# Designing a minibinder against an isochorismatase-like protein

The binder covers an arginine-rich patch on an isochorismatase-like domain-containing protein from Burkholderiales. The patch consists of two helical stretches and an adjoining loop. The binder has 73 residues in three helices, of which the first two face the target. All structures and binding effects described here are computed predictions, not measurements.

Target sequence: MKRRTAARTIAPPPLDPSPTVLLLVDFINPLRFEGAEHLREPAQAAARAAARLRRHADAAGVQSIYANDNYGLWRADFAQLWQRCSAGRGASATMANALRPRRRDFTILKPRHSAFYATPLHLLLQQLQCRRLVLTGVAADSCLLFTAMDAYLRGYSLWVPADCTAAESDADCLQALDHMARVMKADIDPSDAGWRRLLQPGKDAG

Starting binder sequence: SEKAEAFEILEFLDANAKPDDEEFFSLIDIGEQFYDIAFDIEQYGSPEADALREGIAELRELTREAAERQARQ

Here is the predicted structure of the unmutated complex.
């Protein structure tokens, strides 16, 4: 009571603004669910493309955020999940090592499909003054689709680079991408030609 | 700068990586770690410049050798 209450309520320093944010959905993934065998190769390719895109994001000053399922491991933190995957074998380890977390990355664990459901993601994005999301991750027709829907409902503009996502079949992936482009107005151009979009602040610099 | 050099090497590796070339992907993984160190030095002021410079020089040489091996296949 007689302490300096104002000093104890000093707001944390504001985050550096990032009008565009790169979201990495479920790339740190044990791949142990039914049907995972069909996802292994395309998910590895998507993770490698996302890693390259993240390097361009770094150069452009774009903040990266992991939004990763906890896989029911309520006692684990993100670093423990990453360590389990990176120390393993196969596609799970390849993806985790391609997307090694960096000191500058934010991490969010999510309990369900959408990165927004029951998570602080929207609050963090508001503190970053974010208006545009680059969505990458797996699966295109599951967690990534649900995340794209929630982002669209919240007014974010979306880029879902077609080469940075995967599903258990190419047909399911293309169908999910088409749905996001048509209904959620997402740009779905691949990252290999499209990374220059990171050089434009927000949805439209003009 | 070391960050720019690491970025350049990584762009070459990415542009020339074939899906089954484990050596290229191993070099990409190493190069990303050097890029991250260089980024952190510029952003936060870490002290390891000489070791980083030497590591990047070795990465460039290993990249050249890997590219020559891939071309001979």
């Amino acid at each position: 009571m007689k302490r300096r209450t104002a000093a104890r309520t000093i707001a944390p320093p504001p985050l550096d603004p990032s009008p565009t944010v790169l979201l990495l959905v479920d790339f740190i993934n044990p791949l142990r669910f039914e049907g995972a065998e069909h996802l292994r190769e395309p998910a590895q390719a998507a993770a490698r493309a996302a890693a390259r895109l993240r390097r361009h994001a770094d150069a452009a000053g774009v903040q990266s955020i992991y939004a990763n399922d906890n896989y029911g491991l309520w006692r684990a933190d993100f670093a423990q999940l990453w360590q389990r995957c990176s120390a393993g074998r196969g596609a799970s380890a390849t993806m985790a090592n391609a997307l090694r977390p960096r000191r500058r990355d934010f991490t969010i664990l999510k309990p369900r499909h959408s990165a927004f459901y029951a998570t602080p993601l929207h609050l963090l994005l508001q503190q970053l003054q974010c208006r545009r999301l680059v969505l990458t991750g797996v699966a295109a027709d599951s967690c990534l689709l649900f995340t794209a829907m929630d982002a669209y409902l919240r007014g974010y503009s979306l880029w879902v680079p077609a080469d940075c996502t995967a599903a258990e079949s190419d047909a399911d992936c293309l169908q999910a991408l088409d749905h996001m482009a048509r209904v959620m107005k997402a740009d779905i151009d691949p990252s290999d030609a499209g990374w220059r979009r990171l050089l434009q602040p927000g949805k439209d610099a003009g | 700068s070391e960050k720019a050099e690491a970025f350049e090497i990584l762009e070459f590796l990415d542009a020339n990586a074939k899906p089954d070339d484990e050596e290229f992907f191993s070099l990409i993984d190493i190069g990303e770690q050097f890029y991250d160190i260089a980024f952190d030095i510029e952003q936060y002021g870490s002290p390891e410049a000489d070791a980083l410079r030497e590591g990047i020089a070795e990465l460039r040489e290993l990249t050249r050798e890997a590219a020559e091996r891939q071309a001979r296949q």

On the target, one helix presents Arg48, Ala51, Arg52, Arg54, Arg55, His56 and Asp58. Another supplies Thr94, Asn97 and Ala98, and the loop runs from Arg100 to Arg104. Each trial makes one or more replacements in the reference, meaning the best binder so far.

## Trial 1: E11I

Binder Glu11, in helix 1, forms salt bridges with target Arg52 and Arg55 and a hydrogen bond to His56. For the E11I variant, predicted affinity falls relative to the reference.

The variant has no reliable docked position, so its contacts are unknown. Isoleucine offers neither charge nor hydrogen bonding, which probably leaves these polar target residues without a partner. Glu11 stays.

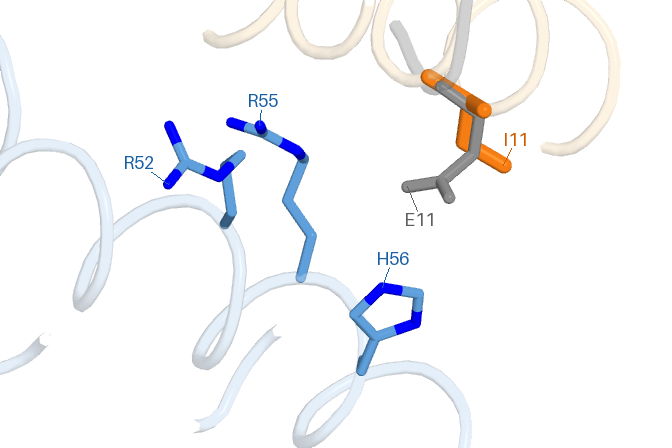
E11I beside target Arg52, Arg55 and His56, with the old side chain gray, the new one orange and target residues blue. Each close-up shows one of several predicted models, with close polar atoms joined by dashes; the text follows the consensus of the predictions, so the two can differ.

## Trial 2: D40E

Binder Asp40, in helix 2, makes a salt bridge with Arg104 in the target loop. The modelled complex bearing D40E is likely about as tight as that of the reference.

Glutamate keeps the bridge and also rests against Arg103. In this setting there seems to be room for its extra methylene, but no benefit, and Asp40 is retained.

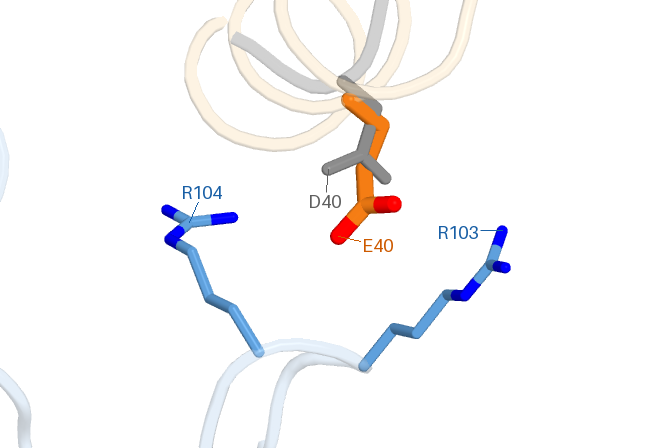
D40E with target Arg103 and Arg104.

## Trial 3: D36S

Binder Asp36, in helix 2, bridges to target Arg102 and Arg104 and lies close to the similarly charged Asp58. Variant D36S shows a predicted gain in affinity.

Ser36 hydrogen-bonds to Arg54 and lies against Arg100 and Arg102. Elsewhere, binder Asp29 gains a salt bridge with target Arg48, Glu32 meets Ala51 and Gln33 meets Asn97, while Asp40 loses its bridge to Arg104. A small neutral side chain probably relieves repulsion from Asp58 and lets the helix settle differently. Salt bridges can be worth giving up when the charge that makes them has an unfavorable neighbor. This variant becomes the reference.

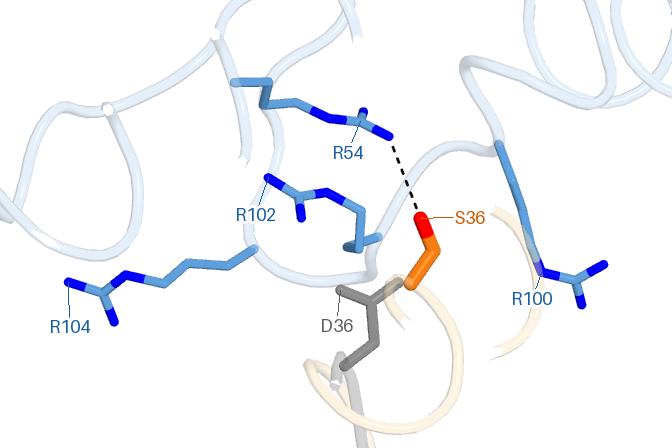
D36S with target Arg54, Arg100, Arg102 and Arg104.

## Trial 4: Q33I

Binder Gln33, in helix 2, now rests against target Asn97. With Q33I, computed binding improves over the reference.

Isoleucine touches the same residue, so the contacts alone do not explain the gain. A less flexible, nonpolar side chain may cost less to bury here. Ile33 is carried forward.

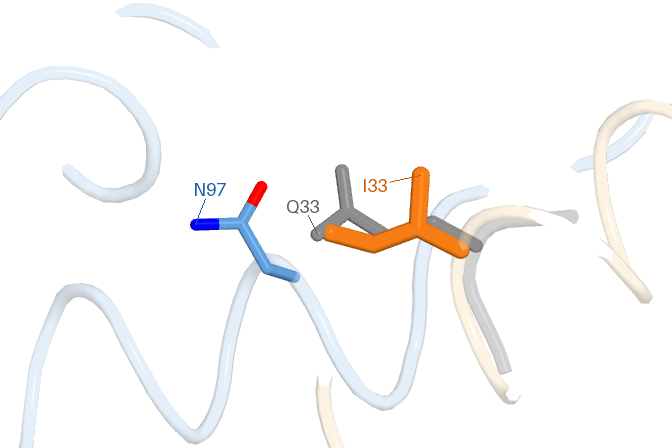
Q33I with target Asn97.

## Trial 5: F39M

Binder Phe39, in helix 2, lies against target Asp58, Arg102 and Arg104. After F39M, predicted affinity is essentially maintained.

Methionine reaches the same residues, although binder Phe7 loses touch with target His56, and binder Gln43 with Arg104. A flexible hydrophobic chain apparently covers this surface about as well as a ring. The reference keeps Phe39.

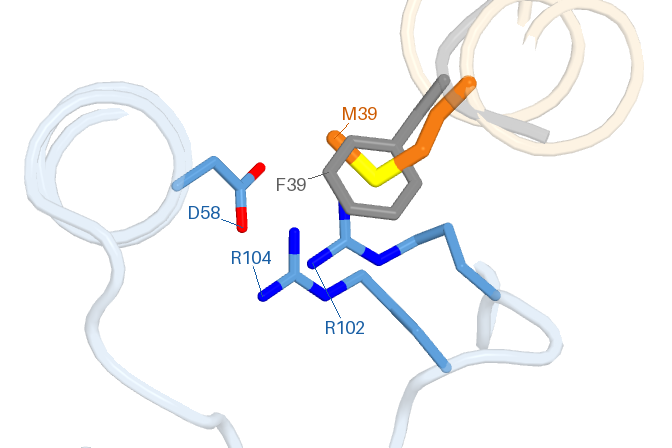
F39M with target Asp58, Arg102 and Arg104.

## Trial 6: E11Q

In the current reference, binder Glu11 bridges to target Arg55 and hydrogen-bonds to His56. The modelled interface after E11Q is plausibly less stable.

Gln11 only grazes those residues, and contacts from binder Phe7 to His56 and Phe39 to Arg104 disappear. Glutamine has nearly the shape of glutamate without its charge, so this result, together with E11I, suggests that the charge matters. Glu11 remains.

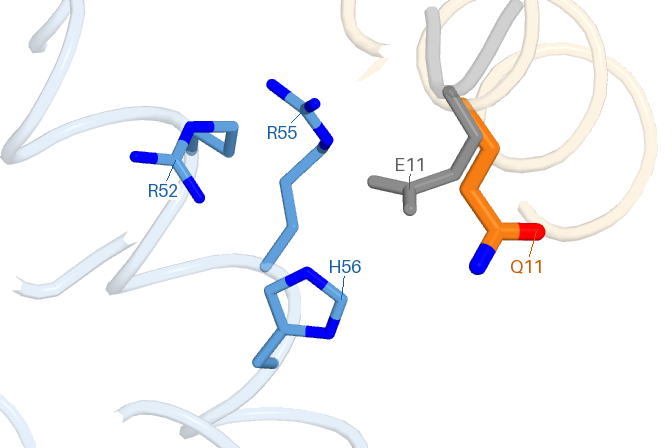
E11Q with target Arg52, Arg55 and His56.

## Trial 7: I33V

Binder Ile33 sits against target Asn97. For the I33V variant, predicted affinity stays roughly level.

Valine preserves the contact with one carbon fewer. A branched nonpolar side chain seems to suffice, with isoleucine's extra reach adding little. Ile33 stays in the reference.

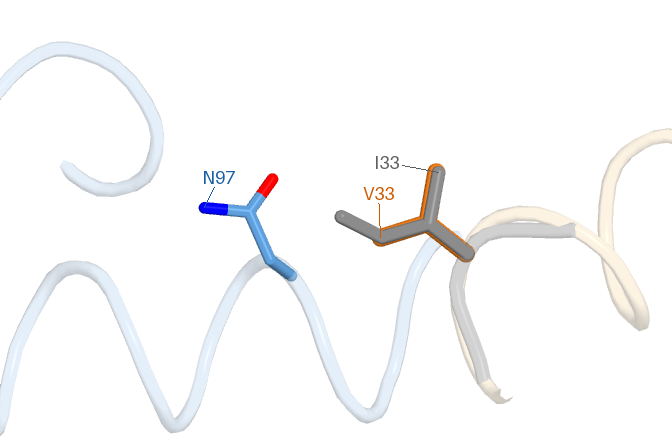
I33V with target Asn97.

## Trial 8: D29A

Binder Asp29, in helix 2, holds the salt bridge to target Arg48 that appeared with D36S. The computed complex bearing D29A is likely looser than that of the reference.

Ala29 makes no lasting contact with the target. The lost charge pair is the probable cause, and Asp29 is kept.

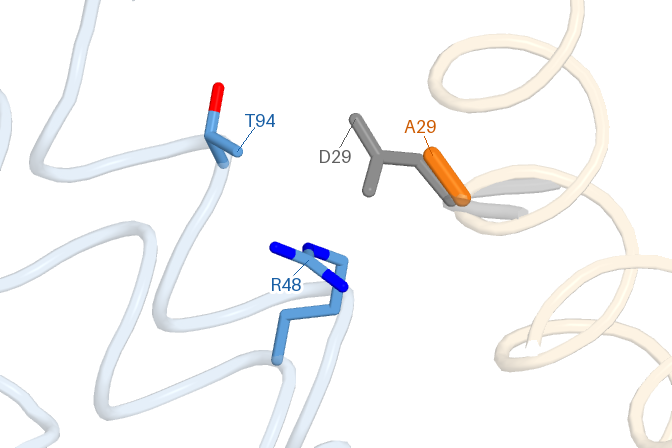
D29A with target Arg48 and Thr94.

## Trial 9: E11D + F25R + S36E + R72A

Binder Glu11 engages target Arg55 and His56, and Phe25, in helix 2, lies on Arg48. Ser36 hydrogen-bonds to Arg54 and touches Arg100 and Arg102, while Arg72, in helix 3, has no persistent target contact. This variant shows a large predicted loss in affinity.

No dependable binding mode emerges. E11D shortens an acid that earlier trials favor, and S36E may restore repulsion from target Asp58. Either could contribute, but the effects of the four replacements cannot be separated. None is adopted.

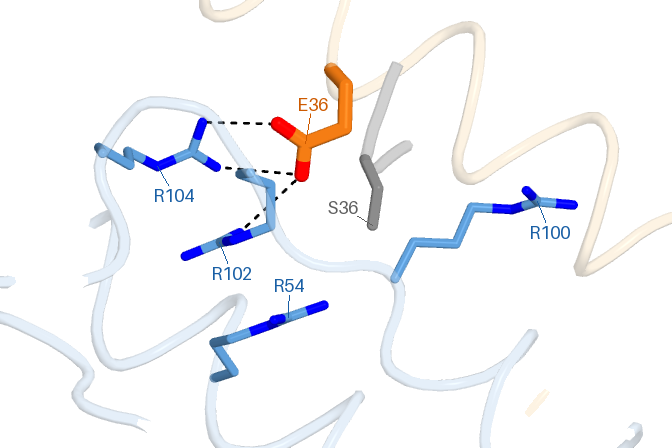
S36E with target Arg54, Arg100, Arg102 and Arg104.

## Trial 10: D29E

Binder Asp29 pairs with target Arg48. With D29E, predicted binding deteriorates relative to the reference.

Glu29 rests on Asn97 and hydrogen-bonds to it, and the Arg48 bridge is gone. As with alanine, losing that bridge is the likely cost. Keeping the charge does not help if a longer side chain carries it elsewhere. Asp29 stays.

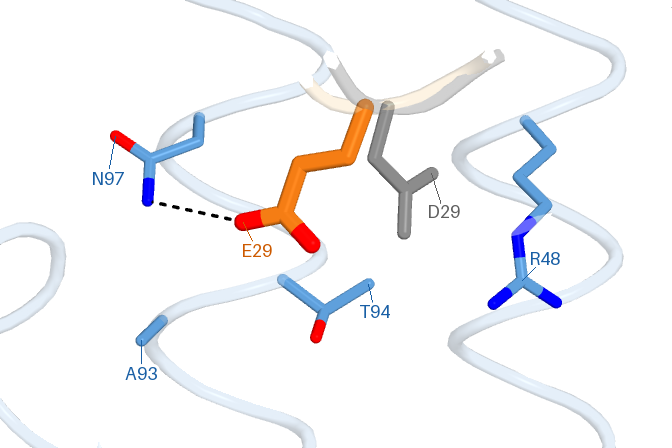
D29E with target Arg48, Ala93, Thr94 and Asn97.

## Trial 11: D14P

Binder Asp14, in helix 1, lies against target Arg52 and forms salt bridges with both Arg52 and Arg55. After D14P, computed affinity is much worse.

The variant cannot be placed on the target with confidence. Proline removes the charge and lacks the backbone NH that a helix uses for hydrogen bonding, so it may both break the bridges and distort helix 1. The reference is unchanged.

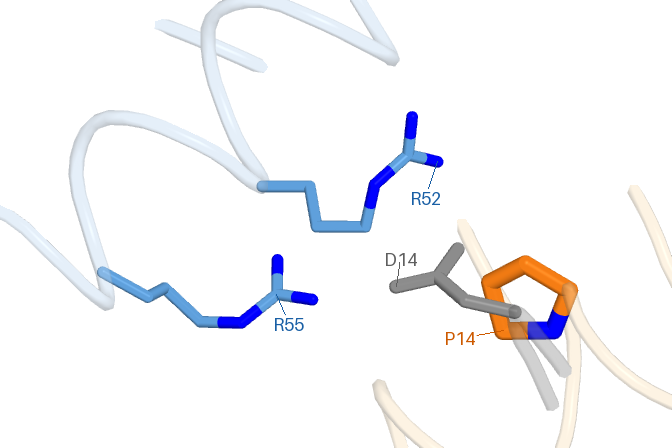
D14P with target Arg52 and Arg55.

## Trial 12: D40E

In the present reference, binder Asp40 lies against target Arg102 and Arg103 and hydrogen-bonds to the Arg103 backbone. The modelled interface after D40E is plausibly far less stable.

No trustworthy arrangement of the complex is found. The same replacement was tolerated in trial 2, when position 40 paired with the flexible side chain of Arg104. A backbone partner is less able to adjust, so the extra length probably matters now. A replacement's effect can depend on the rest of the design. Asp40 is retained.

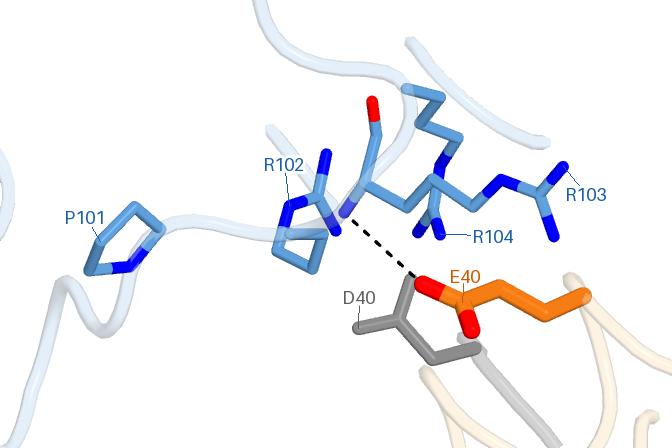
D40E with target Pro101, Arg102, Arg103 and Arg104.

## Trial 13: D14E + F25R + I37R + D50P

Binder Asp14 bridges to target Arg52 and Arg55, Phe25 lies on Arg48, and Ile37, in helix 2, touches Arg100. Asp50, in helix 3, makes no regular target contact. For this variant, predicted affinity rises relative to the reference.

Glu14 keeps the Arg55 bridge and still touches Arg52, though without bridging to it. Arg25 lies against Arg48 despite their like charges, Arg37 rests on Arg100, and Pro50 stays clear of the target. Binder Ser36 loses contact with Arg102.

These contacts offer no clear reason for the gain. Arginines can stack with one another, and proline can suit the start of a helix, but no single replacement can be credited. All four enter the reference.

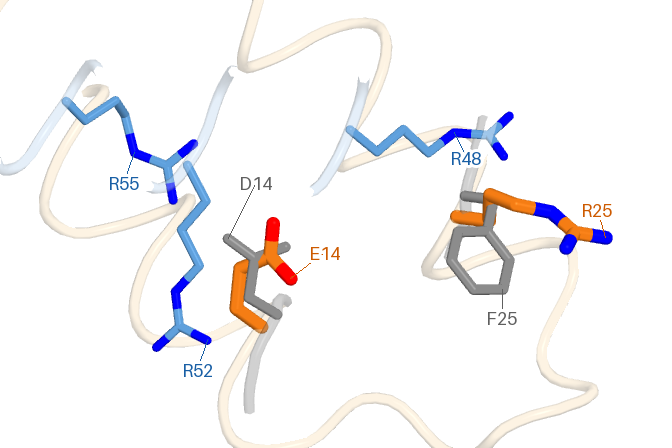
D14E and F25R with target Arg48, Arg52 and Arg55.

## Trial 14: F39M

Binder Phe39 now touches target Asp58 and Arg102. The predicted complex bearing F39M is likely little different in strength from that of the reference.

Met39 keeps both contacts and reaches Arg104, and binder Ser36 regains Arg102. As in trial 5, the two hydrophobic side chains seem interchangeable, even though methionine adds contacts this time. Phe39 stays.

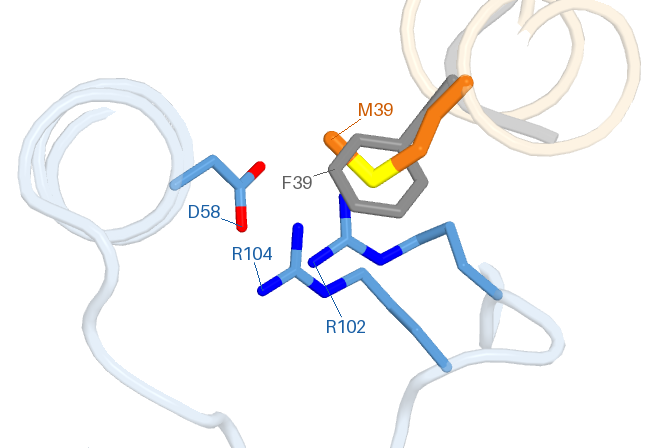
F39M with target Asp58, Arg102 and Arg104.

## Trial 15: D40T

Binder Asp40 still rests on target Arg102 and Arg103 and hydrogen-bonds to the Arg103 backbone. Variant D40T shows a steep predicted loss in affinity.

Its position on the target is uncertain. Threonine is neutral and branches next to the backbone, so it probably cannot reproduce aspartate's hold on the loop. With trial 12, this suggests that both reach and chemistry count in this arrangement. Asp40 remains.

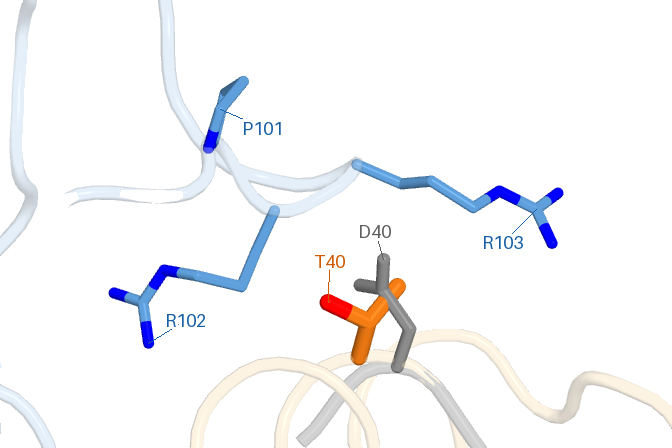
D40T, with the variant laid onto the reference pose, beside target Pro101, Arg102 and Arg103.

## Trial 16: F7V + L10F + E14T + Y35R

Binder Phe7 and Leu10, in helix 1, and Tyr35, in helix 2, all lie against target Arg55. Tyr35 also hydrogen-bonds to Asp58, while Glu14 bridges to Arg55 and touches Arg52. With these replacements, computed binding deteriorates sharply.

The variant has no convincing docked structure. Every replacement alters the surroundings of Arg55, reshaping its hydrophobic cover, removing an acid or adding a positive charge. Their combined disruption is a plausible cause, though their separate shares are unknown. The reference stands.

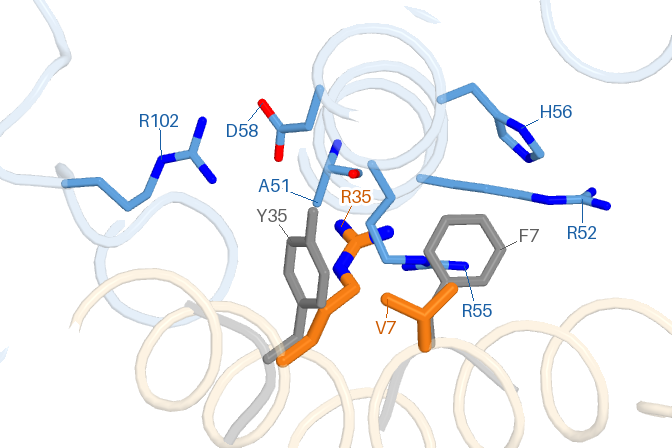
Y35R and F7V, with the variant laid onto the reference pose, beside target Ala51, Arg52, Arg55, His56, Asp58 and Arg102.

## Trial 17: L10E + Y35F + F39L + Y44S

Binder Leu10 and Tyr35 flank target Arg55, with Tyr35 hydrogen-bonded to Asp58. Phe39 touches Asp58 and Arg102, and Tyr44, in helix 2, lies on Arg103 and Arg104. After these replacements, predicted affinity is greatly worsened.

The complex is too uncertain to assign contacts. The variant puts a charge in place of a hydrophobic contact, removes the hydroxyl of Tyr35 and shrinks two side chains facing the loop. Any of these might contribute, and none is carried forward.

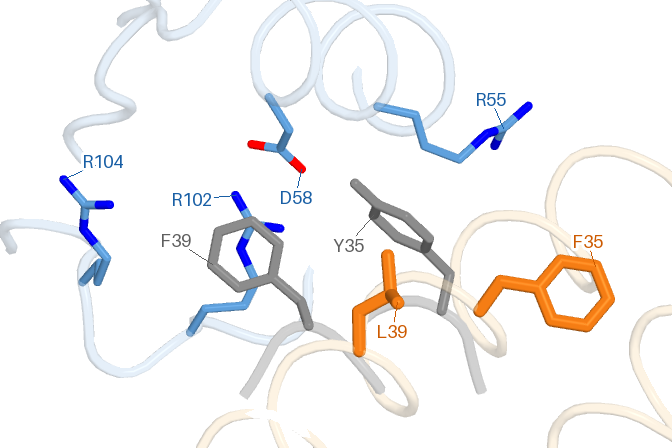
Y35F and F39L, with the variant laid onto the reference pose, beside target Arg55, Asp58, Arg102 and Arg104.

## The resulting design

The best design is the reference from trial 13, which differs from the start by D14E + F25R + Q33I + D36S + I37R + D50P. It is predicted to bind far better than the starting binder, and its interface is modelled with confidence.

Final binder sequence: SEKAEAFEILEFLEANAKPDDEEFRSLIDIGEIFYSRAFDIEQYGSPEAPALREGIAELRELTREAAERQARQ

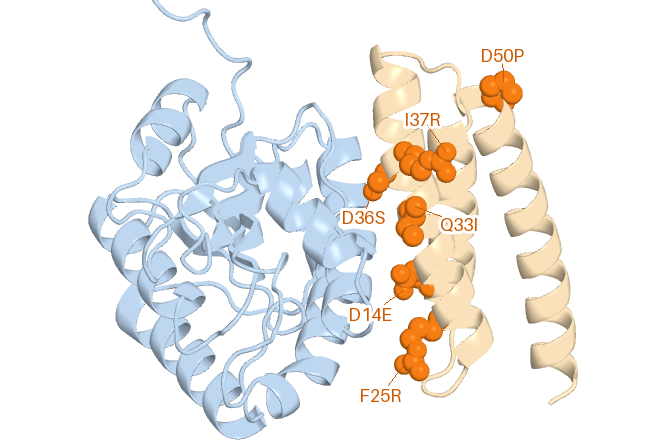
The whole final complex, with the target pale blue, the binder pale orange and side chains that differ from the start shown as orange spheres.

## What this target wants from a binder

The predictions favor well-placed acids combined with hydrophobic cover for the target's arginines. Target Arg55 is the hub, paired with binder Glu11, Glu14 and Glu32 and flanked by Phe7, Leu10 and Tyr35. The evidence is clearest for glutamate at position 11, which also engages Arg52 and His56. The flanking residues were changed only in groups, and Glu32 was never varied.

Along binder helix 2, the predictions favor aspartate at 29 for target Arg48 and, in the final arrangement, aspartate at 40 for the Arg103 backbone. Position 36 suits a small neutral serine that hydrogen-bonds to Arg54. Position 33 takes isoleucine or valine against Asn97, and position 39 takes phenylalanine or methionine over Asp58 and Arg102. Binder Arg25, Arg37 and Pro50 belong to the best design, but their individual value is unresolved.

The predictions argue against neutralizing Glu11, lengthening or neutralizing Asp29 or Asp40 in this arrangement, putting proline at 14, and placing an acid at 36 beside target Asp58. Even on so positive a surface, they favor an acid only where its length and neighbors suit it.